A helix crowded with lysine, arginine and histidine poses a particular problem for a binder, which has to bury polar, flexible side chains and make up for the water they lose. The ribosome assembly RNA-binding protein YhbY, from Gammaproteobacteria, presented such a site to a nanobody (VHH). All structures were computational predictions, and binding outcomes were computed from their interfaces rather than measured. Residues are numbered sequentially along each chain rather than by an antibody scheme.

Target sequence: MELNGKQKRHLRGLGHELHPLVTIAGKGLSESVLAELDQTLEHHELIKVKISAGERDEKKALIAEMVEKSKATLVQTIGHTALLYRKAQQPKLQVPKK

Starting nanobody: QVQLVESGGGLVQPGGSLRLSCAASGFTVSEAYMYWVRQAPGKGPEWLSHMDEDGDFIKYTDSVKGRFTISRDNAKNTLYLQMNSLKPDDTAVYYCVADVDDDDPIEYWGQGTQVTVSS

Predicted starting complex, target first:
């Protein structure tokens, strides 16, 4: 899913009040973690994911794998937190039109 | 260079009102995602309200909803926060914040204006 600048700014604005709902340890993305991530994205559409361990390169690799496997869009990274967006089958968030 | 200058803060009694202004330069407020943020002593920043570029998406945090109103005047390139029914808990430094970039999450902050609500 491709987001334009207005859409990204809007999602970043909504993200400021969010707290992480999913935490990923440095051991990576198990099937159970991916299932939790998928359910959380479908329910909330916009979520923060905390990466609680790993060096900088391990963090980047985990984020990249998470984005690829969840089919979410990475909106931003703030320290050890990634803000992810995925439109649900029944959309809940209003996002500015392109 | 982007600049944001807040004004309108001061000392007010509980139940009173203030109107904060944020004069912007270096960009057009209707092309930016604008915010009001406050920070009380010893606390982290609280994101109070935002307005998107077109004015179609306005949000307030629960603690100020119904009491505070974000608005802007595009001709003056100025953002406003009307604050009614002020409480001592509203005491903080209030900042205007702008997000103008498509991909970079760089937010520009003013220097802040002090609001003190005390009897």
């Amino acid at each position: 899913m491709e987001l334009n600048g207005k859409q990204k700014r809007h999602l970043r604005g909504l993200g400021h009040e969010l707290h992480p709902l999913v935490t990923i340890a440095g051991k990576g993305l198990s099937e159970s973690v991916l299932a939790e991530l998928d359910q959380t994205l479908e329910h909330h559409e916009l979520i923060k994911v905390k990466i609680s361990a790993g060096e900088r390169d391990e963090k980047k690799a985990l984020i990249a794998e998470m984005v690829e496997k969840s089919k979410a869009t990475l909106v931003q990274t703030i320290g050890h937190t990634a803000l992810l967006y995925r439109k649900a089958q029944q959309p809940k968030l209003q996002v500015p039109k392109k | 260079q982007v600049q944001l200058v807040e004004s309108g803060g001061g000392l007010v009694q509980p139940g009173g009102s203030l109107r904060l202004s944020c004069a912007a330069s270096g960009f057009t407020v209707s092309e930016a995602y604008m915010y009001w943020v406050r920070q009380a002593p010893g606390k982290g920043p609280e994101w109070l309200s935002h307005m998107d570029e077109d004015g179609d998406f306005i949000k307030y945090t629960d603690s100020v909803k119904g009491r505070f109103t974000i608005s802007r005047d595009n001709a003056k390139n100025t953002l406003y926060l009307q604050m009614n029914s002020l409480k001592p808990d509203d005491t903080a430094v209030y900042y205007c914040v702008a997000d103008v970039d498509d991909d970079d999450p760089i937010e520009y902050w003013g220097q802040g204006t002090q609001v003190t609500v005390s009897s």

In the starting model, the binder's acidic residues met the basic face of the helix. D54 paired with target K6, D103 with K8, E53 and D102 with R9, and D99 with R12. Further along, binder Y33 and F57 lay against target H10, while Y35 covered target G13 and H16. Framework residues took part as well, with W47 against target H16 and T61 joining K59 of CDR2 in engaging target E17. Each variant was built on the best design up to that point, called the current lead, and compared with it. All mutations were in the binder.

The F57W/D99Q variant scored below the starting design. F57 had rested against target H10, Q94 and P96, and D99 had lain along target R9 while forming a salt bridge with R12. The mutations enlarged the ring and removed the charge, but the variant could not be placed reliably on the target, so its contacts were unknown.

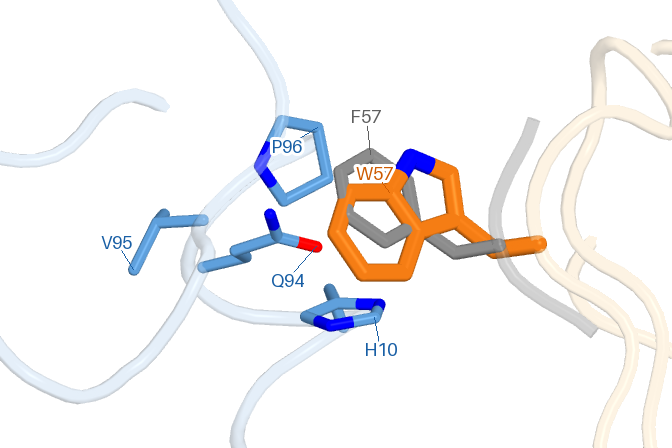
The F57W site with target H10, Q94, V95 and P96, showing the old side chain in gray, the new one in orange and target residues in blue. Dashes in these pictures mark polar contacts in a single prediction; the text goes by what most predictions agree on, which may be fewer bonds.

F57W alone was also a poorer predicted binder than the starting design. Again no dependable model of the complex emerged. Tryptophan was therefore disfavored even with D99 intact, possibly because the larger indole did not fit where phenylalanine had met target H10.

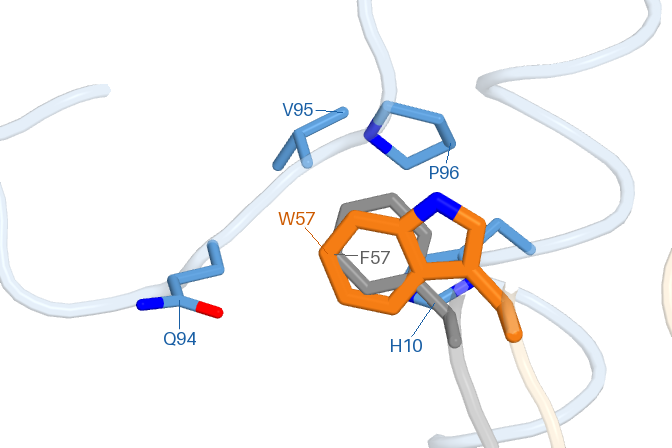
F57W beside target H10, Q94, V95 and P96.

D54E was computed to be unfavorable. Aspartate had formed a salt bridge with target K6, and glutamate offered the same charge one methylene further out. The variant's binding mode was uncertain, but the result suggested that side-chain length mattered at this CDR2 position.

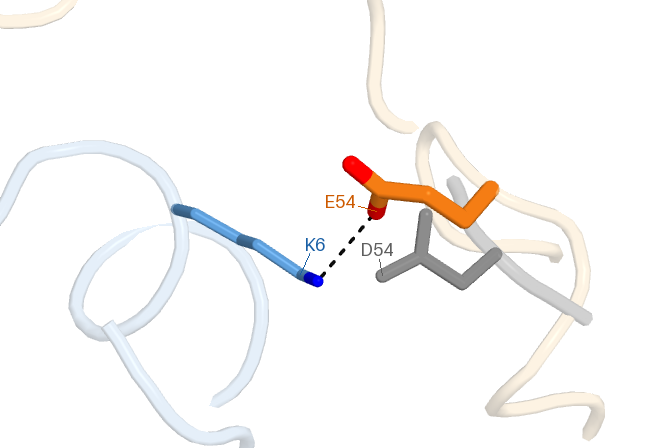
D54E beside target K6.

D101S scored far above the starting design and became the current lead. This CDR3 residue hydrogen-bonded to target R9 and R12 through its backbone both before and after, so removing the carboxylate cost no salt bridge. Neighboring D102 gained a backbone hydrogen bond to R12 and lost its contact with target G5. A small, neutral residue may have eased crowding or repulsion within the aspartate-rich loop, letting its main chain settle against the arginine.

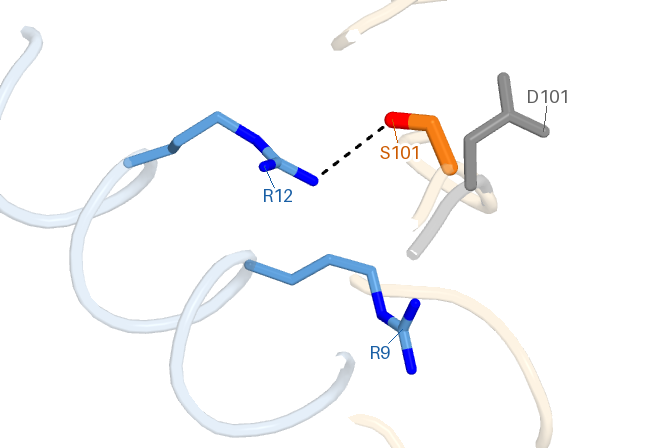
D101S with target R9 and R12.

The S101D/P105G/E107D variant was far inferior to the current lead by the score. With aspartate restored at 101, the bond from the D102 backbone to target R12 disappeared. G105 only grazed target R12 and Q76, against which proline had packed, and the shorter D107 lost the hydrogen bond to target H16. Added contacts with target G5 and G13 did not compensate. The reversion probably accounted for part of the decline, although the three effects were not separated.

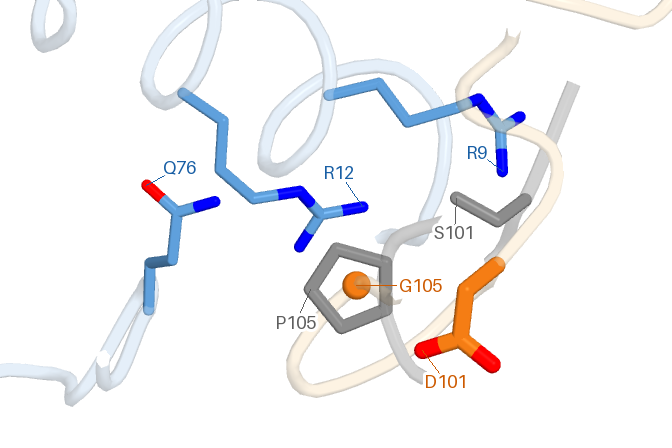
S101D and P105G with target R9, R12 and Q76.

V100Y/E107D gave a much poorer predicted binder. V100 had made only marginal contact with target R9, whereas E107 had hydrogen-bonded to target H16. With no trustworthy structure for the variant, the added bulk at 100 could not be distinguished from the shortened reach at 107 as the cause.

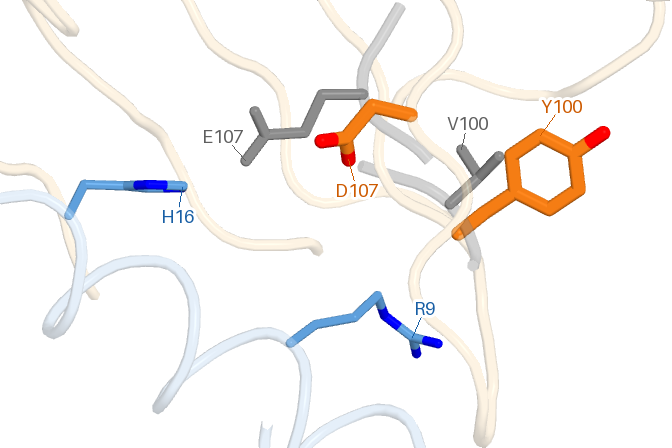
V100Y and E107D with target R9 and H16.

Y35S/S101W was computed to be strongly unfavorable, and its placement on the target was unresolved. In the current lead, the Y35 ring covered target G13 and H16, and the S101 backbone held target R9 and R12. Glycine leaves an open patch on a helix that a ring can fill and a serine probably cannot, while tryptophan at 101 may have crowded the loop. Either change could have been responsible.

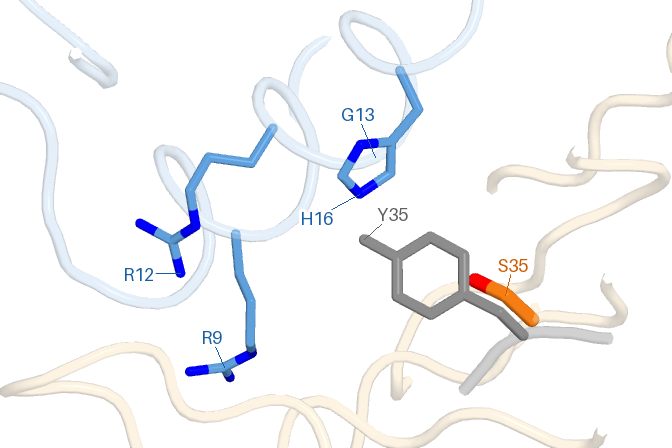
Y35S with target R9, R12, G13 and H16.

The Y33W/F57Y variant scored far below the current lead. Y33 had packed against target R9 and H10 and hydrogen-bonded to the latter, which F57 also contacted. Both replacements were aromatic but larger, so crowding around H10 was plausible, although the predicted complex was too uncertain to show it.

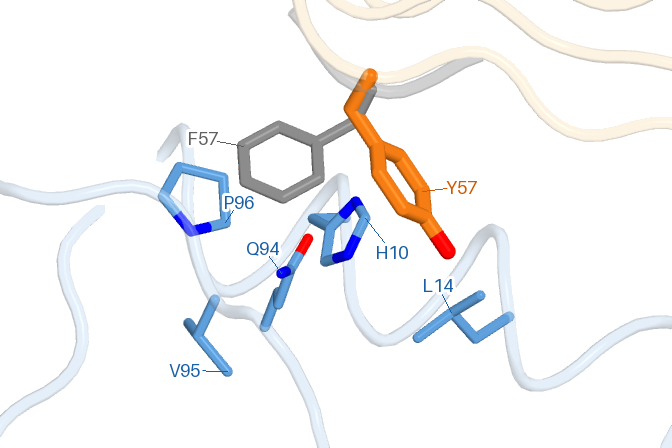
F57Y, with the variant laid onto the earlier design's pose, near target H10, L14, Q94, V95 and P96.

Y33L/V100F/D102E was a better predicted binder, and all three mutations were carried forward. L33 still packed against target R9 but gave up the contacts with H10, and F100, like valine, scarcely reached R9. E102 kept the salt bridge to R9 without the backbone bond to R12. The gains appeared elsewhere, as binder Y35 hydrogen-bonded to target H16 and binder H50 came to rest against G13. This suggested a small readjustment on the helix that could not be credited to any one mutation.

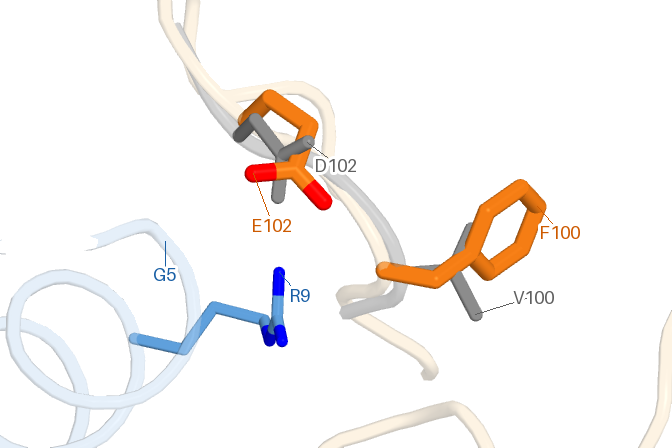
D102E and V100F with target G5 and R9.

By the score, H50L was inferior to the new lead. Leucine preserved the packing against target G13, but the hydrogen bond between binder Y35 and target H16 was lost. The flat, polar histidine may have helped to position Y35 in a way that a branched aliphatic side chain did not.

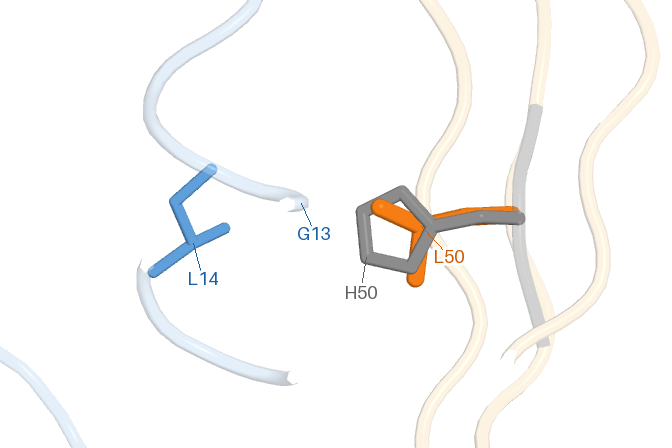
H50L beside target G13 and L14.

P105G/I106P was superior by the score and became the current lead. Glycine gave up the packing of P105 against target R12 and Q76, and position 106 had no persistent target contact before or after. However, the binder's D103 gained a backbone hydrogen bond to R12, and its D52 and E53 formed salt bridges with target K6. The benefit thus appeared indirect, perhaps arising from a change in where CDR3 could bend. P105G had earlier been part of a much poorer variant, a reminder that a combined result does not grade each mutation in it.

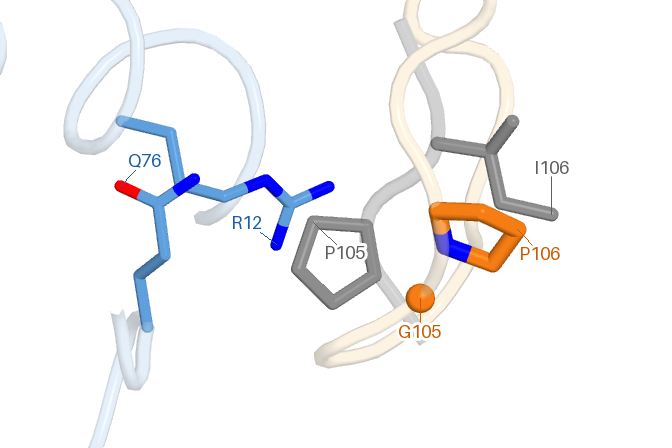
P105G and I106P with target R12 and Q76.

The S101N/E107D variant scored far below this lead. N101 retained the backbone bond to target R12 but not to R9, and D107 lost the hydrogen bonds that glutamate had made to target H16 and Q76. Binder Y35 no longer bonded to the G13 backbone, and D52 and E53 lost their salt bridges to K6. Every variant containing E107D had fared much worse, consistent with a need for glutamate's reach, although that mutation was never tested alone.

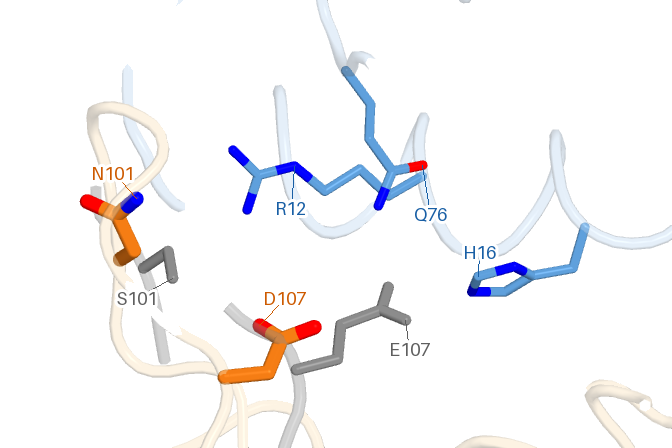
S101N and E107D with target R12, H16 and Q76.

F57S produced a far poorer predicted binder. In the current lead, the phenyl ring lay against target H10 and L14, providing nonpolar contact in a largely charged interface. The variant had no reliable docked structure. Taken with F57W, the result suggested that serine was too small or too polar for this position and tryptophan too large.

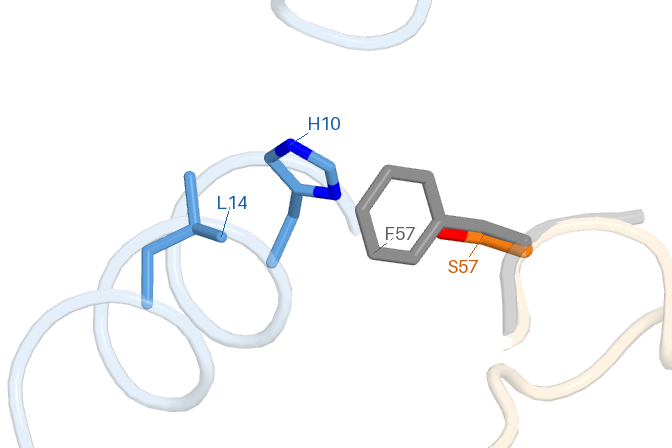
F57S, with the variant superimposed on the earlier design's pose, beside target H10 and L14.

E102D scored about level with the current lead and was not retained. Both acids formed a salt bridge with target R9. In contrast to position 54, length made little difference here, perhaps because the loop or the flexible arginine could adjust to either partner.

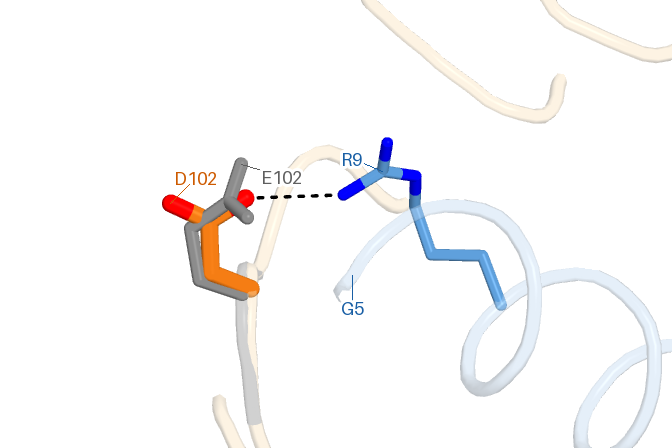
E102D with target G5 and R9.

S101L/E102I/D104N was computed to be highly unfavorable. The mutations added bulk where the S101 backbone bonded to target R9 and R12, and removed an acid paired with R9. They also neutralized D104, which had packed against target Q76 and hydrogen-bonded to the T77 backbone. Weaker charge complementarity was a reasonable explanation, but no credible model of the complex was available to check it.

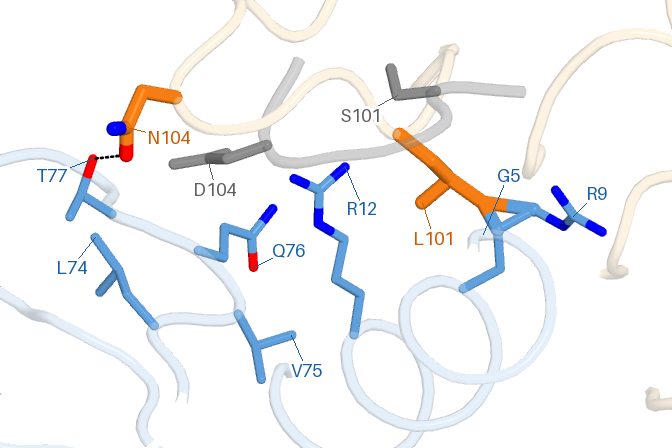
S101L and D104N with target G5, R9, R12 and the segment from L74 to T77.

L33I was far inferior by the score. Leucine had packed against target R9, and the isoleucine variant could not be positioned with confidence. The contacts did not explain so large an effect from an isomer, though branching next to the backbone may have disturbed CDR1 or its neighbors.

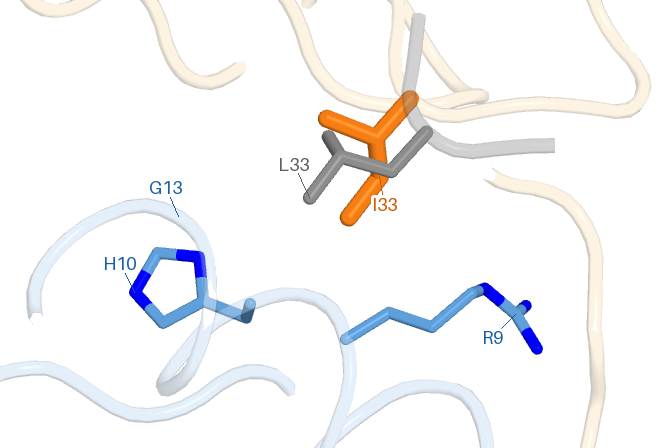
L33I with target R9, H10 and G13.

The L33D/F100D/D103V variant was a much poorer predicted binder. D33 made a new salt bridge with target R9, while D100 remained at the margin of that residue. V103 lost both the salt bridge to target K8 and the backbone bond to R12. Binder Y35 also lost its hydrogen bonds to target G13 and H16, and D52 its pairing with K6. Another acid near an arginine that already had partners apparently could not offset these losses.

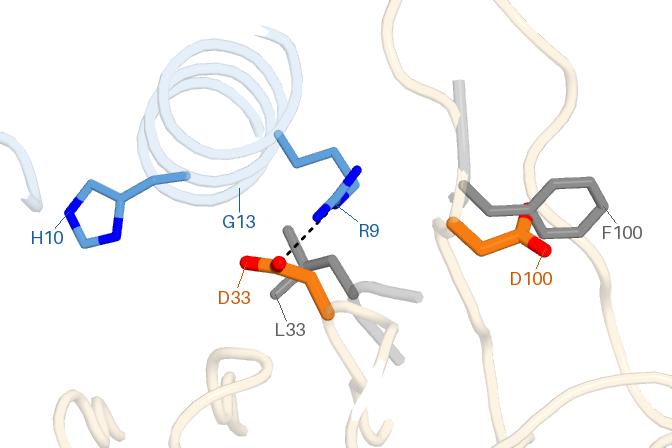
L33D and F100D with target R9, H10 and G13.

Y35R/D52E/D99R scored far below the current lead. It replaced the ring over target G13 and H16, lengthened an acid paired with K6, and reversed the charge facing R12. The resulting geometry was undetermined, but arginines introduced beside a basic helix would be expected to repel it.

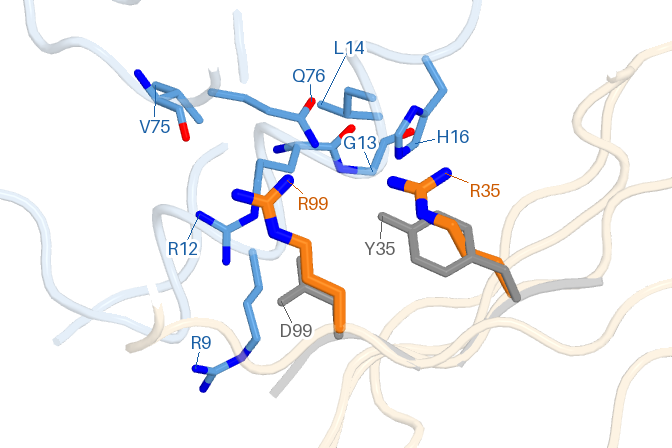
Y35R and D99R, with the variant laid onto the earlier design's pose, near target residues including R9, R12, G13 and H16.

The best design overall was therefore the lead established by P105G/I106P. It carried Y33L/V100F/D101S/D102E/P105G/I106P, scored far above the starting nanobody and had a confidently predicted interface.

Final nanobody: QVQLVESGGGLVQPGGSLRLSCAASGFTVSEALMYWVRQAPGKGPEWLSHMDEDGDFIKYTDSVKGRFTISRDNAKNTLYLQMNSLKPDDTAVYYCVADFSEDDGPEYWGQGTQVTVSS

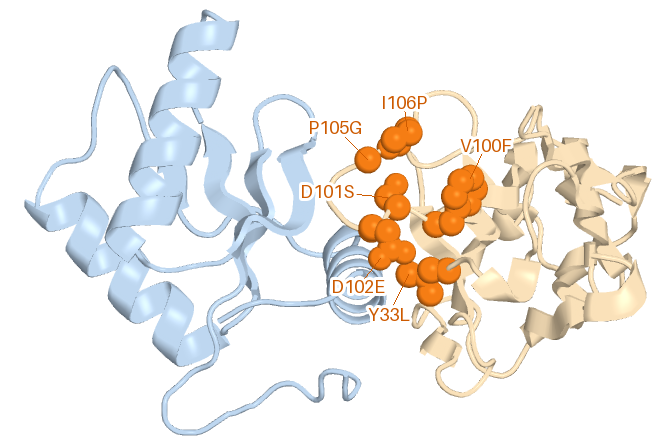
The final complex, with the target in pale blue, the binder in pale orange and side chains that differ from the start as orange spheres.

Taken together, the predictions favored a binder that met the basic helix with well-placed acids: D52, E53 and D54 at target K6, E53 and either acid at 102 at R9, D99 at R12, and D103 at K8. Placement appeared to count for more than total charge. At position 101, which bound through its backbone, a small neutral serine was much preferred to aspartate. The favored CDR3 also had D104 against target Q76 and T77, a glutamate at 107 long enough to reach H16 and Q76, and a glycine-proline pair at 105 and 106 that seemed to act through loop shape.

For packing, the predictions favored closely matched side chains: leucine at 33 against target R9, phenylalanine at 57 against H10 and L14, and tyrosine at 35 with histidine at 50 over G13. Binder W47, K59 and T61 completed the modelled interface at target L14, H16 and E17 but were not varied. Single mutations argued against isoleucine at 33, leucine at 50, glutamate at 54, and tryptophan or serine at 57. Combined mutations argued, less conclusively, against bulky residues at 101, a shorter acid at 107, removal of the acids that engaged the target, and new positive charge facing the helix.